# Antibody Fv variants against a DUF1858 domain-containing protein

The target is a DUF1858 domain-containing protein from Planctomycetia.

Target sequence: MMCDLDTSIPDWIIEHPETTRVFVDLGLDVHCGGKSLEYVCQHQGLSPPAVLQQLWAAVNQAAAQRTEPGSDN

Starting Fv: VH: EVQLVQSGAEVKKPGESLKISCKGSGYDFTVFRIGWVRQMPGKGLEWMGYIMPYDSSTRYSEKFKVQVTISADKSISTAYLQWSSLKASDTAMYYCARMLSPNIPPNSKVVWGQGTLVTVSS VL: DIVMTQTPLSLSVTPGQPASISCRSSQSVYDEGYGNILHWYLQKPGQSPQLLIYEASNRYSGVPDRFSGSGSGTDFTLKISRVEAEDVGVYYCMQTFDYPLTFGQGTKVEIK

Backbone model:
């Protein structure tokens, strides 16, 4: 359930659909399964920690935009 | 639009120092490696190394490891290539590039700077 | 280091005729997730290198369909089905499979 650098891009998107835009904006193949996010970053010239930070920022922003109790902040 | 814009041509003498720049725009400069490539007059392309602006980590081709310093200032989205003491053999065109960007069309971009000609002669 | 060897180093081609450039790597550049991490660039006179083919066989955005790439493992080929005047320049293969990143020596293509 908790996504990290060992999580594949497709699994990140399954758990957090709002991250699709982050991957697309970075030019990453959103259908590349079988490889961890860290592996993809290393081979595509991206900083794994920087990408992870952007992914969680998107997740947190999406959660904050809801107005429902218990999840809206 | 993703762009890498390099500093202008340089004419230097042996022994002088030099720092040339590569400014990135149109993307998050901090998350992508920036590579440097040398092309000596009439010769092919040689990868020199990269910097990761996020943490300033570098990797050098062994040939260039003691010849140049690669650095960056992420507050102004700029990478640098620097010599402490130029030699005539440093005469070349130097490119910065995002060569390892994913190649997923249409907005995924491999981006090269326009090049900086460095001429070192007595 | 992965050594990239291009043949030929120079080509003189009659306009409209095909051209073929070979690139061999000293070890496999095949990646389980991305396939063959071998790319082709063209450097036209006075210009920065431009990507033509990525991952052995995929045309980059805006590249005409007369350019095609093929091969796997250690043996790769760039083909131009009909060479045009705008195709002159130096072609490089490049691997980004492992550091240091390396280019072939280049193949100069001229119109005869």
């Amino acid at each position: 359930m908790m996504c990290d650098l060992d999580t594949s891009i497709p699994d990140w998107i399954i758990e957090h659909p709002e991250t699709t835009r982050v991957f697309v904006d970075l030019g990453l193949d959103v259908h590349c399964g079988g490889k961890s996010l860290e592996y993809v970053c290393q081979h595509q010239g991206l900083s794994p920690p920087a990408v992870l930070q952007q992914l969680w920022a998107a997740v947190n922003q999406a959660a904050a935009q809801r107005t429902e109790p218990g999840s809206d902040n | 639009e993703v762009q890498l814009v390099q500093s202008g041509a340089e004419v230097k003498k042996p022994g002088e120092s030099l720092k040339i720049s590569c400014k990135g725009s149109g993307y998050d400069f901090t998350v992508f490696r920036i590579g440097w490539v040398r092309q000596m007059p009439g010769k092919g392309l040689e990868w020199m190394g990269y910097i990761m602006p996020y943490d300033s980590s570098t990797r050098y081709s062994e040939k260039f490891k003691v010849q140049v310093t690669i650095s960056a200032d992420k507050s102004i989205s700029t990478a640098y290539l620097q010599w402490s003491s130029l030699k005539a053999s440093d005469t070349a065109m130097y490119y910065c590039a995002r060569m390892l960007s994913p190649n997923i069309p249409p907005n995924s971009k491999v981006v090269w700077g326009q090049g900086t000609l460095v001429t070192v002669s007595s | 280091d992965i050594v990239m060897t291009q043949t030929p180093l120079s080509l003189s081609v009659t306009p409209g005729q095909p051209a073929s450039i070979s690139c061999r790597s000293s070890q496999s550049v095949y990646d389980e997730g991305y396939g063959n991490i071998l790319h082709w660039y063209l450097q036209k006179p006075g210009q920065s290198p431009q990507l033509l083919i990525y991952e052995a066989s995929n045309r980059y955005s805006g590249v005409p369909d007369r350019f095609s790439g093929s091969g796997s493992g250690t043996d790769f080929t760039l083909k131009i089905s009909r060479v045009e005047a705008e195709d002159v320049g130096v072609y490089y293969c490049m691997q980004t499979f492992d550091y240091p990143l390396t280019f072939g020596q280049g193949t100069k293509v001229e119109i005869k």

All structures and effects on binding described here are computed predictions, and none is a measurement.

## CDR-H1, CDR-H2 and CDR-L1

The first design combines H:F32V and L:Y34T (H: and L: mark the heavy and light chains, each numbered sequentially; target residues have no prefix). In the starting Fv, the initial reference, H:F32 rests against target L26 and L46, and L:Y34 against C32 and Y39. The pair is predicted to impair binding. The variant cannot be placed reliably on the target. Smaller side chains probably cover less surface than the aromatic rings, though either edit could be responsible.

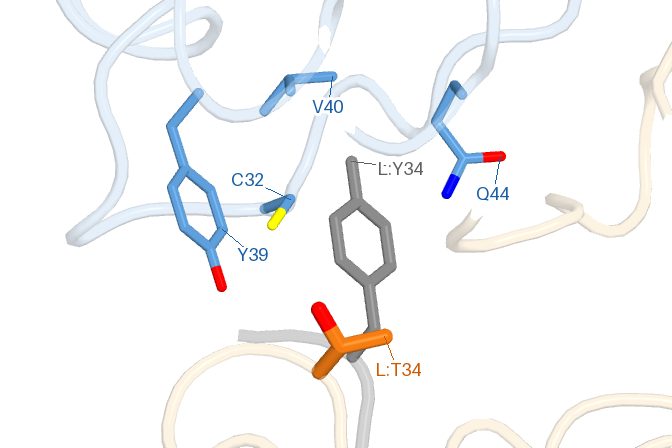
L:Y34T laid onto the reference pose, with the old side chain in gray, the new one in orange and target C32, Y39, V40 and Q44 in blue. Here and below, any dashes link polar atoms that lie close in one sampled model; a bond that most other predictions lack is treated as absent in the text.

H:R33L and H:Y54R are tried together. H:R33 hydrogen-bonds to target Q42 and pairs its backbone with that of G45, while H:Y54 lies across S47, P49 and A50 and hydrogen-bonds to Q53. This design is inferior by the score, and its pose is uncertain. Leucine cannot make arginine's side-chain hydrogen bonds, and arginine may suit the nonpolar P49 and A50 poorly, but the effects cannot be separated.

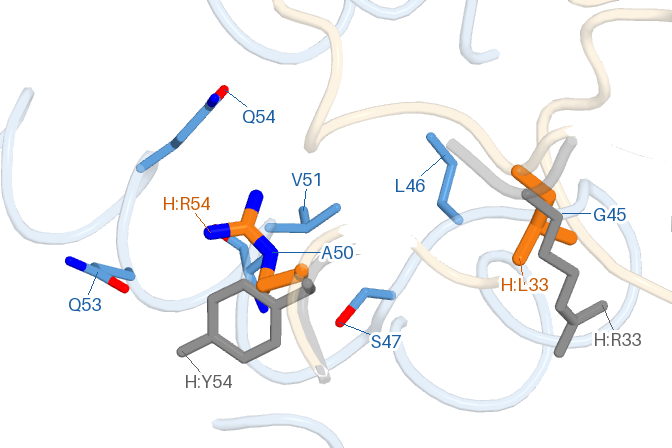
H:R33L and H:Y54R laid onto the reference pose, near target G45, S47, A50 and Q53.

L:D31P replaces an aspartate that hydrogen-bonds to target Y39. Predicted binding is impaired, and no dependable complex emerges. Proline's side chain cannot accept that bond, and its ring may also distort CDR-L1.

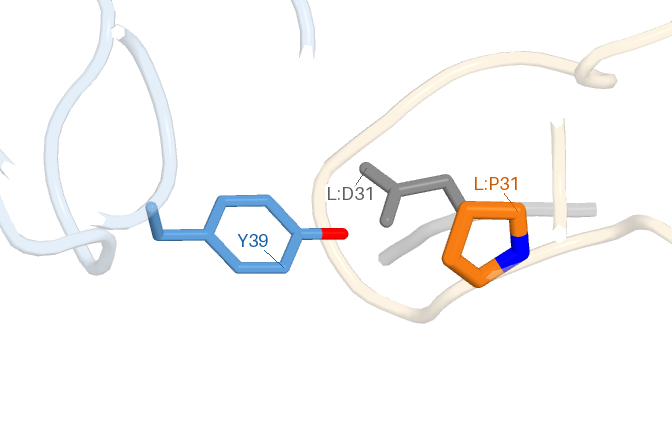
L:D31P beside target Y39.

## CDR-H3 and CDR-H2 along target Q44 to Q53

H:S101K changes a CDR-H3 serine that only grazes target Q44. By the score, the lysine variant is inferior. Its contacts are unresolved, and so slight an original contact does little to explain the result.

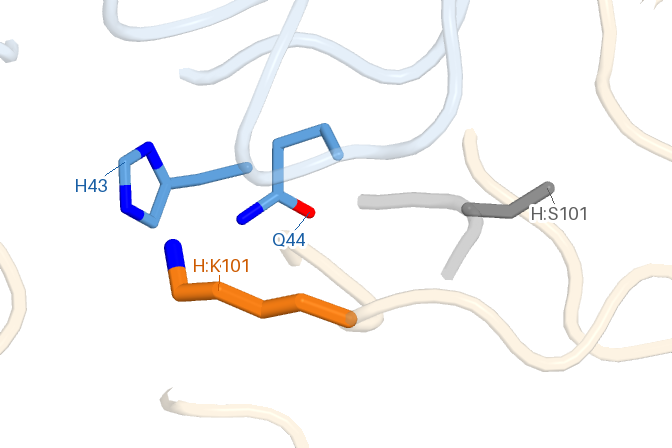
H:S101K laid onto the reference pose, near target H43 and Q44.

In CDR-H2, H:M52S replaces a methionine lying against target L46 and S47. The edit is predicted to improve binding, and this design becomes the reference. The new serine hydrogen-bonds to S47, while H:V31 loses its contact with A50 and H:Y54 its contact with S47. A small polar group may suit this target loop better than a long nonpolar one.

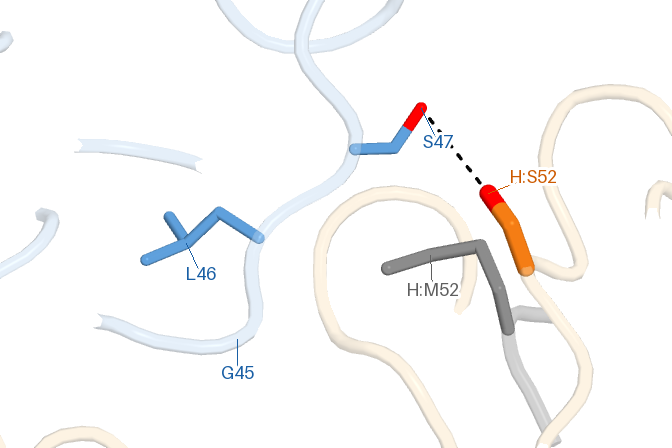
H:M52S beside target G45, L46 and S47.

H:Y54L exchanges the tyrosine that now covers target P49, A50 and Q53 and hydrogen-bonds to Q53. The result is far inferior by the score, with no trustworthy pose. Leucine is hydrophobic but has neither a flat ring nor a hydroxyl, which suggests that hydrophobicity alone is insufficient here.

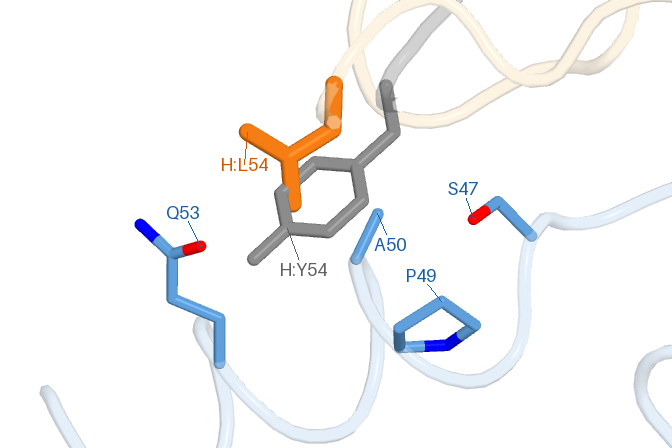
H:Y54L with target S47, P49, A50 and Q53.

## CDR-H3 and CDR-L3 at the interface edge

H:P105I alters a proline with no consistent target contact. It is predicted to impair binding, even though the isoleucine reaches target G27 and L28. The added contacts do not explain the decline; proline may help hold CDR-H3 in a useful shape.

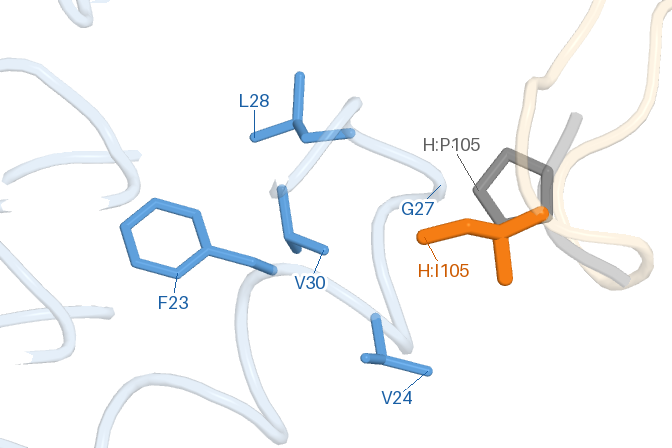
H:P105I near target F23, V24, G27, L28 and V30.

In CDR-L3, L:Y99N replaces a tyrosine in marginal contact with target Q42. The design is inferior by the score, and its placement is unclear. The ring may support neighbouring antibody loops, something its target contacts cannot show.

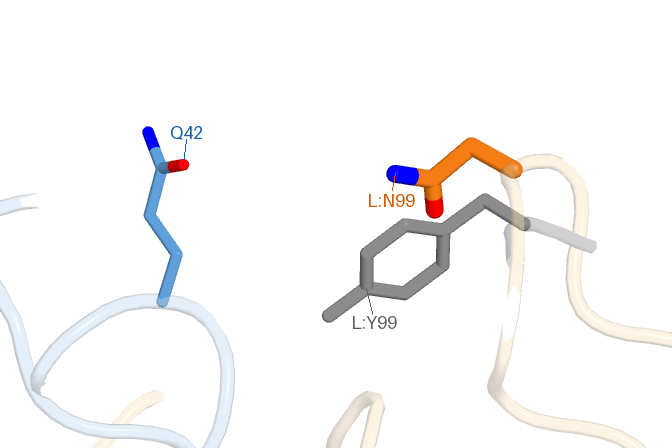
L:Y99N beside target Q42.

H:N103W puts tryptophan where asparagine brushes target G27, D29 and Q44. The prediction is that binding is impaired. Tryptophan settles against D29 and Q44, but H:L100 loses contact with G45, so accommodating the large ring may shift the rest of the loop.

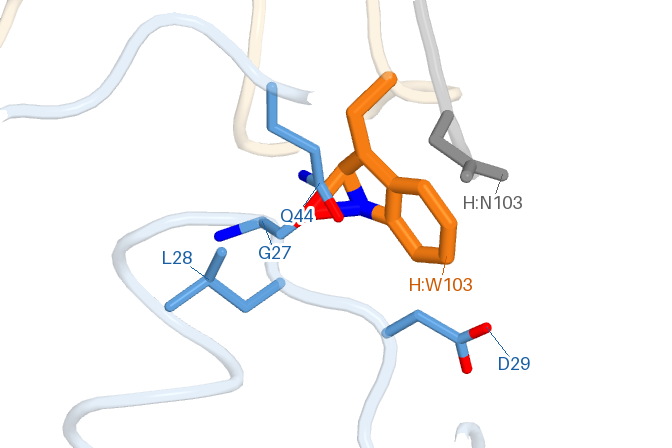
H:N103W with target G27, L28, D29 and Q44.

## CDR-H2 over target P49 and A50

H:Y54T substitutes threonine for the tyrosine spanning target P49, A50 and Q53. This is predicted to impair binding severely, and the complex is poorly defined. Threonine keeps a hydroxyl but is probably too short to reach Q53 or to cover the same surface.

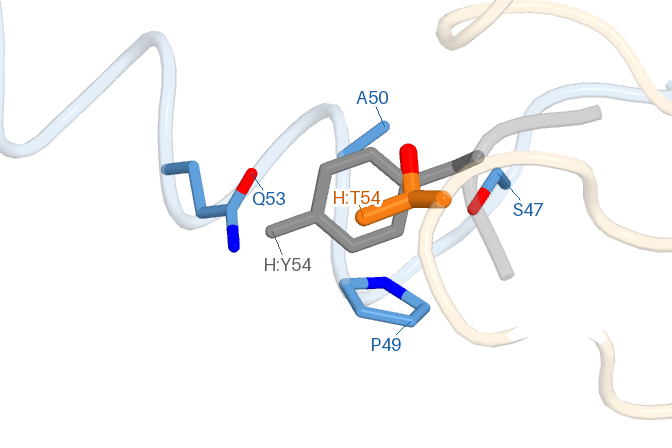
H:Y54T near target S47, P49, A50 and Q53.

H:Y54M offers the same patch a long, flexible side chain in place of the ring. The design is far inferior by the score and again lacks a reliable pose. Together, the leucine, threonine and methionine variants suggest that this site favors tyrosine's combination of a flat face and a polar tip.

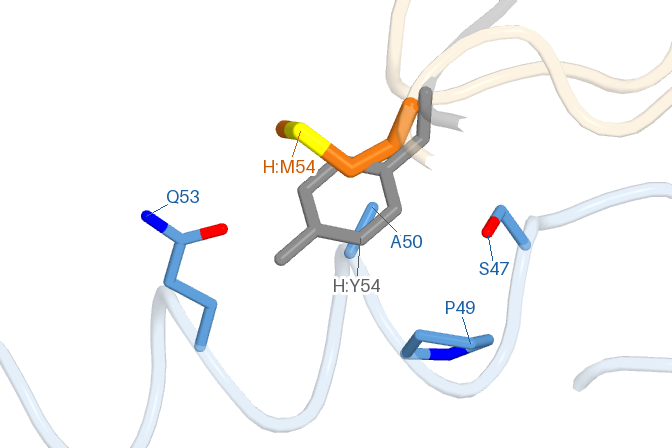
H:Y54M facing target S47, P49, A50 and Q53.

## CDR-H1 and CDR-L1

H:V31Q changes a valine that sits against target L46 and shares a backbone hydrogen bond with S47. Predicted binding is greatly impaired. The new contacts cannot be assigned, but a longer, polar side chain plausibly fits badly beside L46.

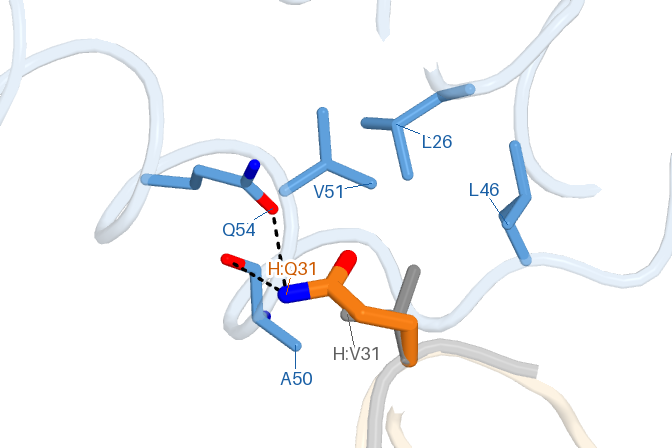
H:V31Q among target L26, L46, A50, V51 and Q54.

The next design pairs H:R33N with L:I37L. The arginine contacts and hydrogen-bonds to target Q42 and G45, and the isoleucine touches H43. The combination is inferior by the score, with an unsettled pose. Asparagine may be too short to reach Q42, though leucine's different branching could also matter.

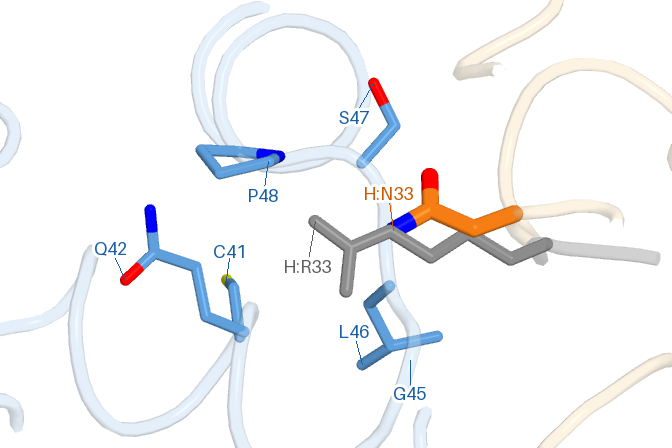
H:R33N with target Q42, G45, L46 and S47.

H:V31F and L:D31Y replace the valine next to target L46 and S47 and the aspartate bonded to Y39. Together they are predicted to impair binding strongly, and the Fv finds no clear position. Both edits add aromatic bulk, so crowding at either site is possible.

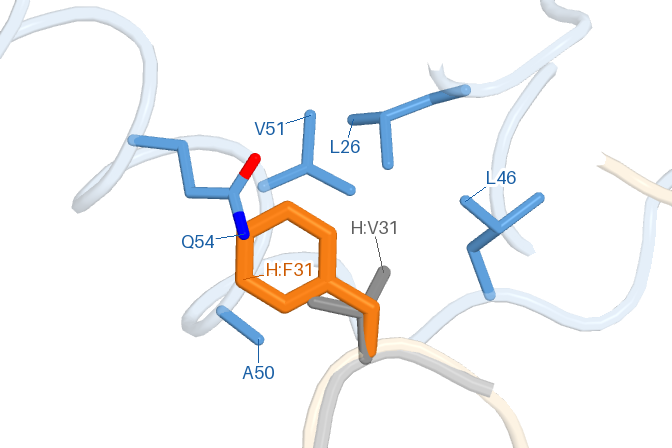
H:V31F laid onto the reference pose, among target L26, L46, A50, V51 and Q54.

## Loops facing target K35 to Q54

H:N103H is combined with L:G33D. The asparagine makes only glancing contact with target G27, D29 and Q44, as does the glycine with C32, K35 and Y39. This design is far superior by the score and becomes the reference, with H:M52S retained.

H:H103 lies against H43 and Q44 and forms a backbone-to-backbone hydrogen bond with H43. Nearby, H:P102 gains contact with H43 and H:P105 with Q44, while H:L100 leaves Q44 and G45. L:D33 forms a salt bridge with K35 and hydrogen-bonds to Y39, which loses its bond to L:D31. Both the reseated CDR-H3 and the new charge pair are plausible contributors, but neither edit is tested alone.

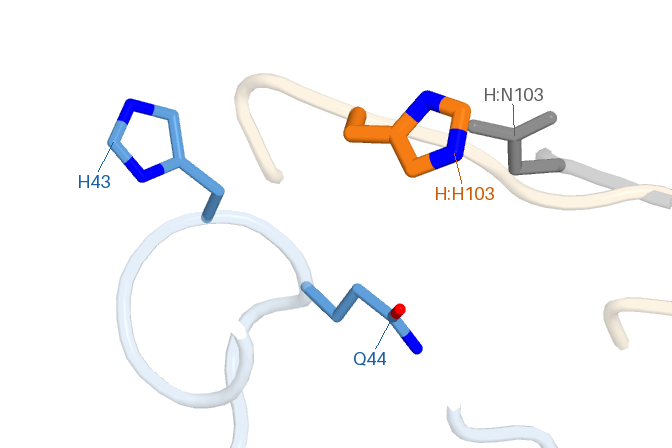
H:N103H with target H43 and Q44, the earlier binder laid onto the new pose.

H:V31Y replaces the valine that now touches both target L26 and L46, alongside its backbone bond to S47. The edit is predicted to impair binding sharply. Tyrosine keeps the backbone bond and the L26 contact, reaches A50, V51 and Q54, and hydrogen-bonds to Q54. However, it gives up L46, H:D28 loses its own bond to Q54, and H:F32 comes away from L26. The ring seems to make its contacts at its neighbours' expense, consistent with the other enlargements of H:V31.

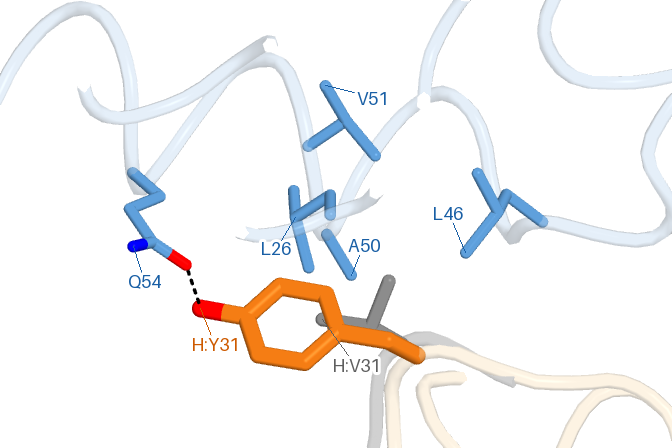
H:V31Y among target L26, L46, A50, V51 and Q54.

H:P102F changes the proline resting on target H43. Binding is predicted to improve, making this design the reference. Phenylalanine keeps the contact and adds a hydrogen bond between its backbone and that of H43. Proline has no backbone NH to donate, so the gain may owe as much to its removal as to the aromatic ring.

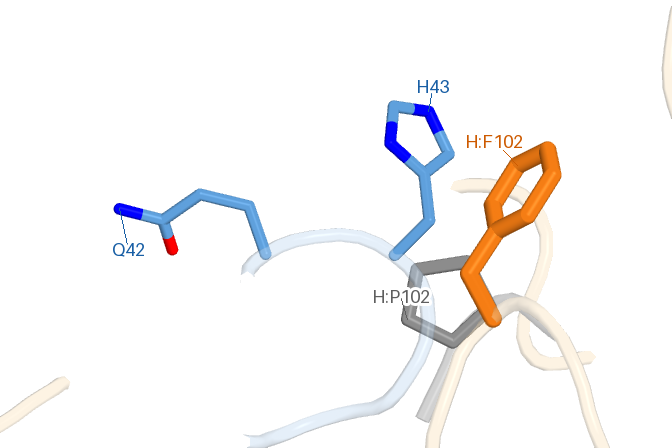
H:P102F beside target Q42 and H43.

H:N107G removes a CDR-H3 side chain that has no persistent contact with the target. Predicted binding is essentially unchanged, and the edit is not carried forward. Glycine makes no lasting contact either, although L:D33 now also leans against K35. This position probably contributes little to the interface.

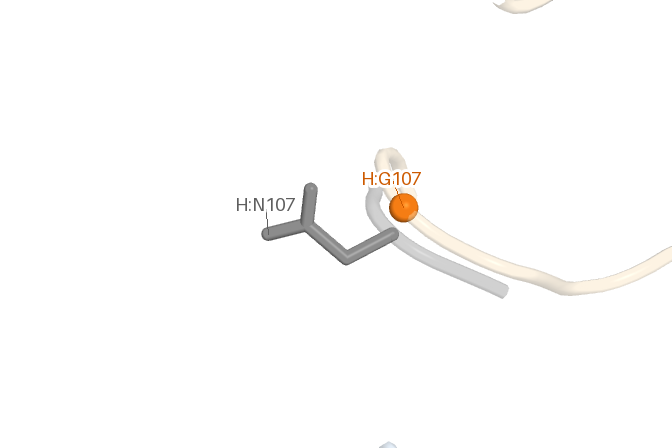
H:N107G, with no target residue close enough to be drawn.

## The interface as a whole

The best design overall carries H:M52S, H:P102F, H:N103H and L:G33D. It is far superior to the starting Fv by the score, and its interface is predicted with confidence.

Its sequence is: VH: EVQLVQSGAEVKKPGESLKISCKGSGYDFTVFRIGWVRQMPGKGLEWMGYISPYDSSTRYSEKFKVQVTISADKSISTAYLQWSSLKASDTAMYYCARMLSFHIPPNSKVVWGQGTLVTVSS VL: DIVMTQTPLSLSVTPGQPASISCRSSQSVYDEDYGNILHWYLQKPGQSPQLLIYEASNRYSGVPDRFSGSGSGTDFTLKISRVEAEDVGVYYCMQTFDYPLTFGQGTKVEIK

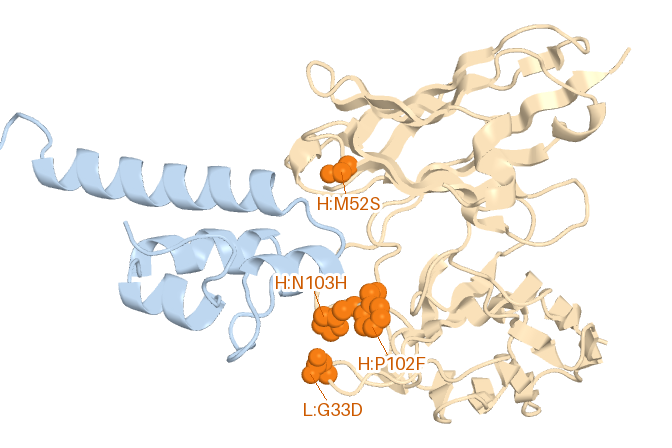
The whole final complex, with the target in pale blue, the binder in pale orange and the side chains that differ from the start as orange spheres.

The predictions favor a binder that covers the target's nonpolar patches. Target L26 and L46 are met by a compact valine at H:31 and an aromatic ring at H:32, flanked by H:D28 bonding to Q54. Tyrosine at H:54 covers P49 and A50 while reaching Q53, and L:Y34 lies against Y39 and H43.

They also favor pairing with the target's backbone, at G45 through H:R33 and at H43 through H:F102 and H:H103. The preferred polar side chains are a long hydrogen-bond donor at H:33 for Q42 and an acid at L:33 for K35 and Y39, though the evidence for both comes from paired edits. Serine is preferred to methionine at H:52, even though its bond to S47 is not among the final contacts.

The predictions argue against enlarging H:V31 or giving H:54 a non-aromatic side chain above all. They also disfavor lysine at H:101, tryptophan at H:103, isoleucine at H:105, proline at L:31 and asparagine at L:99. Added bulk appears unhelpful when its new contacts displace those of neighbouring residues.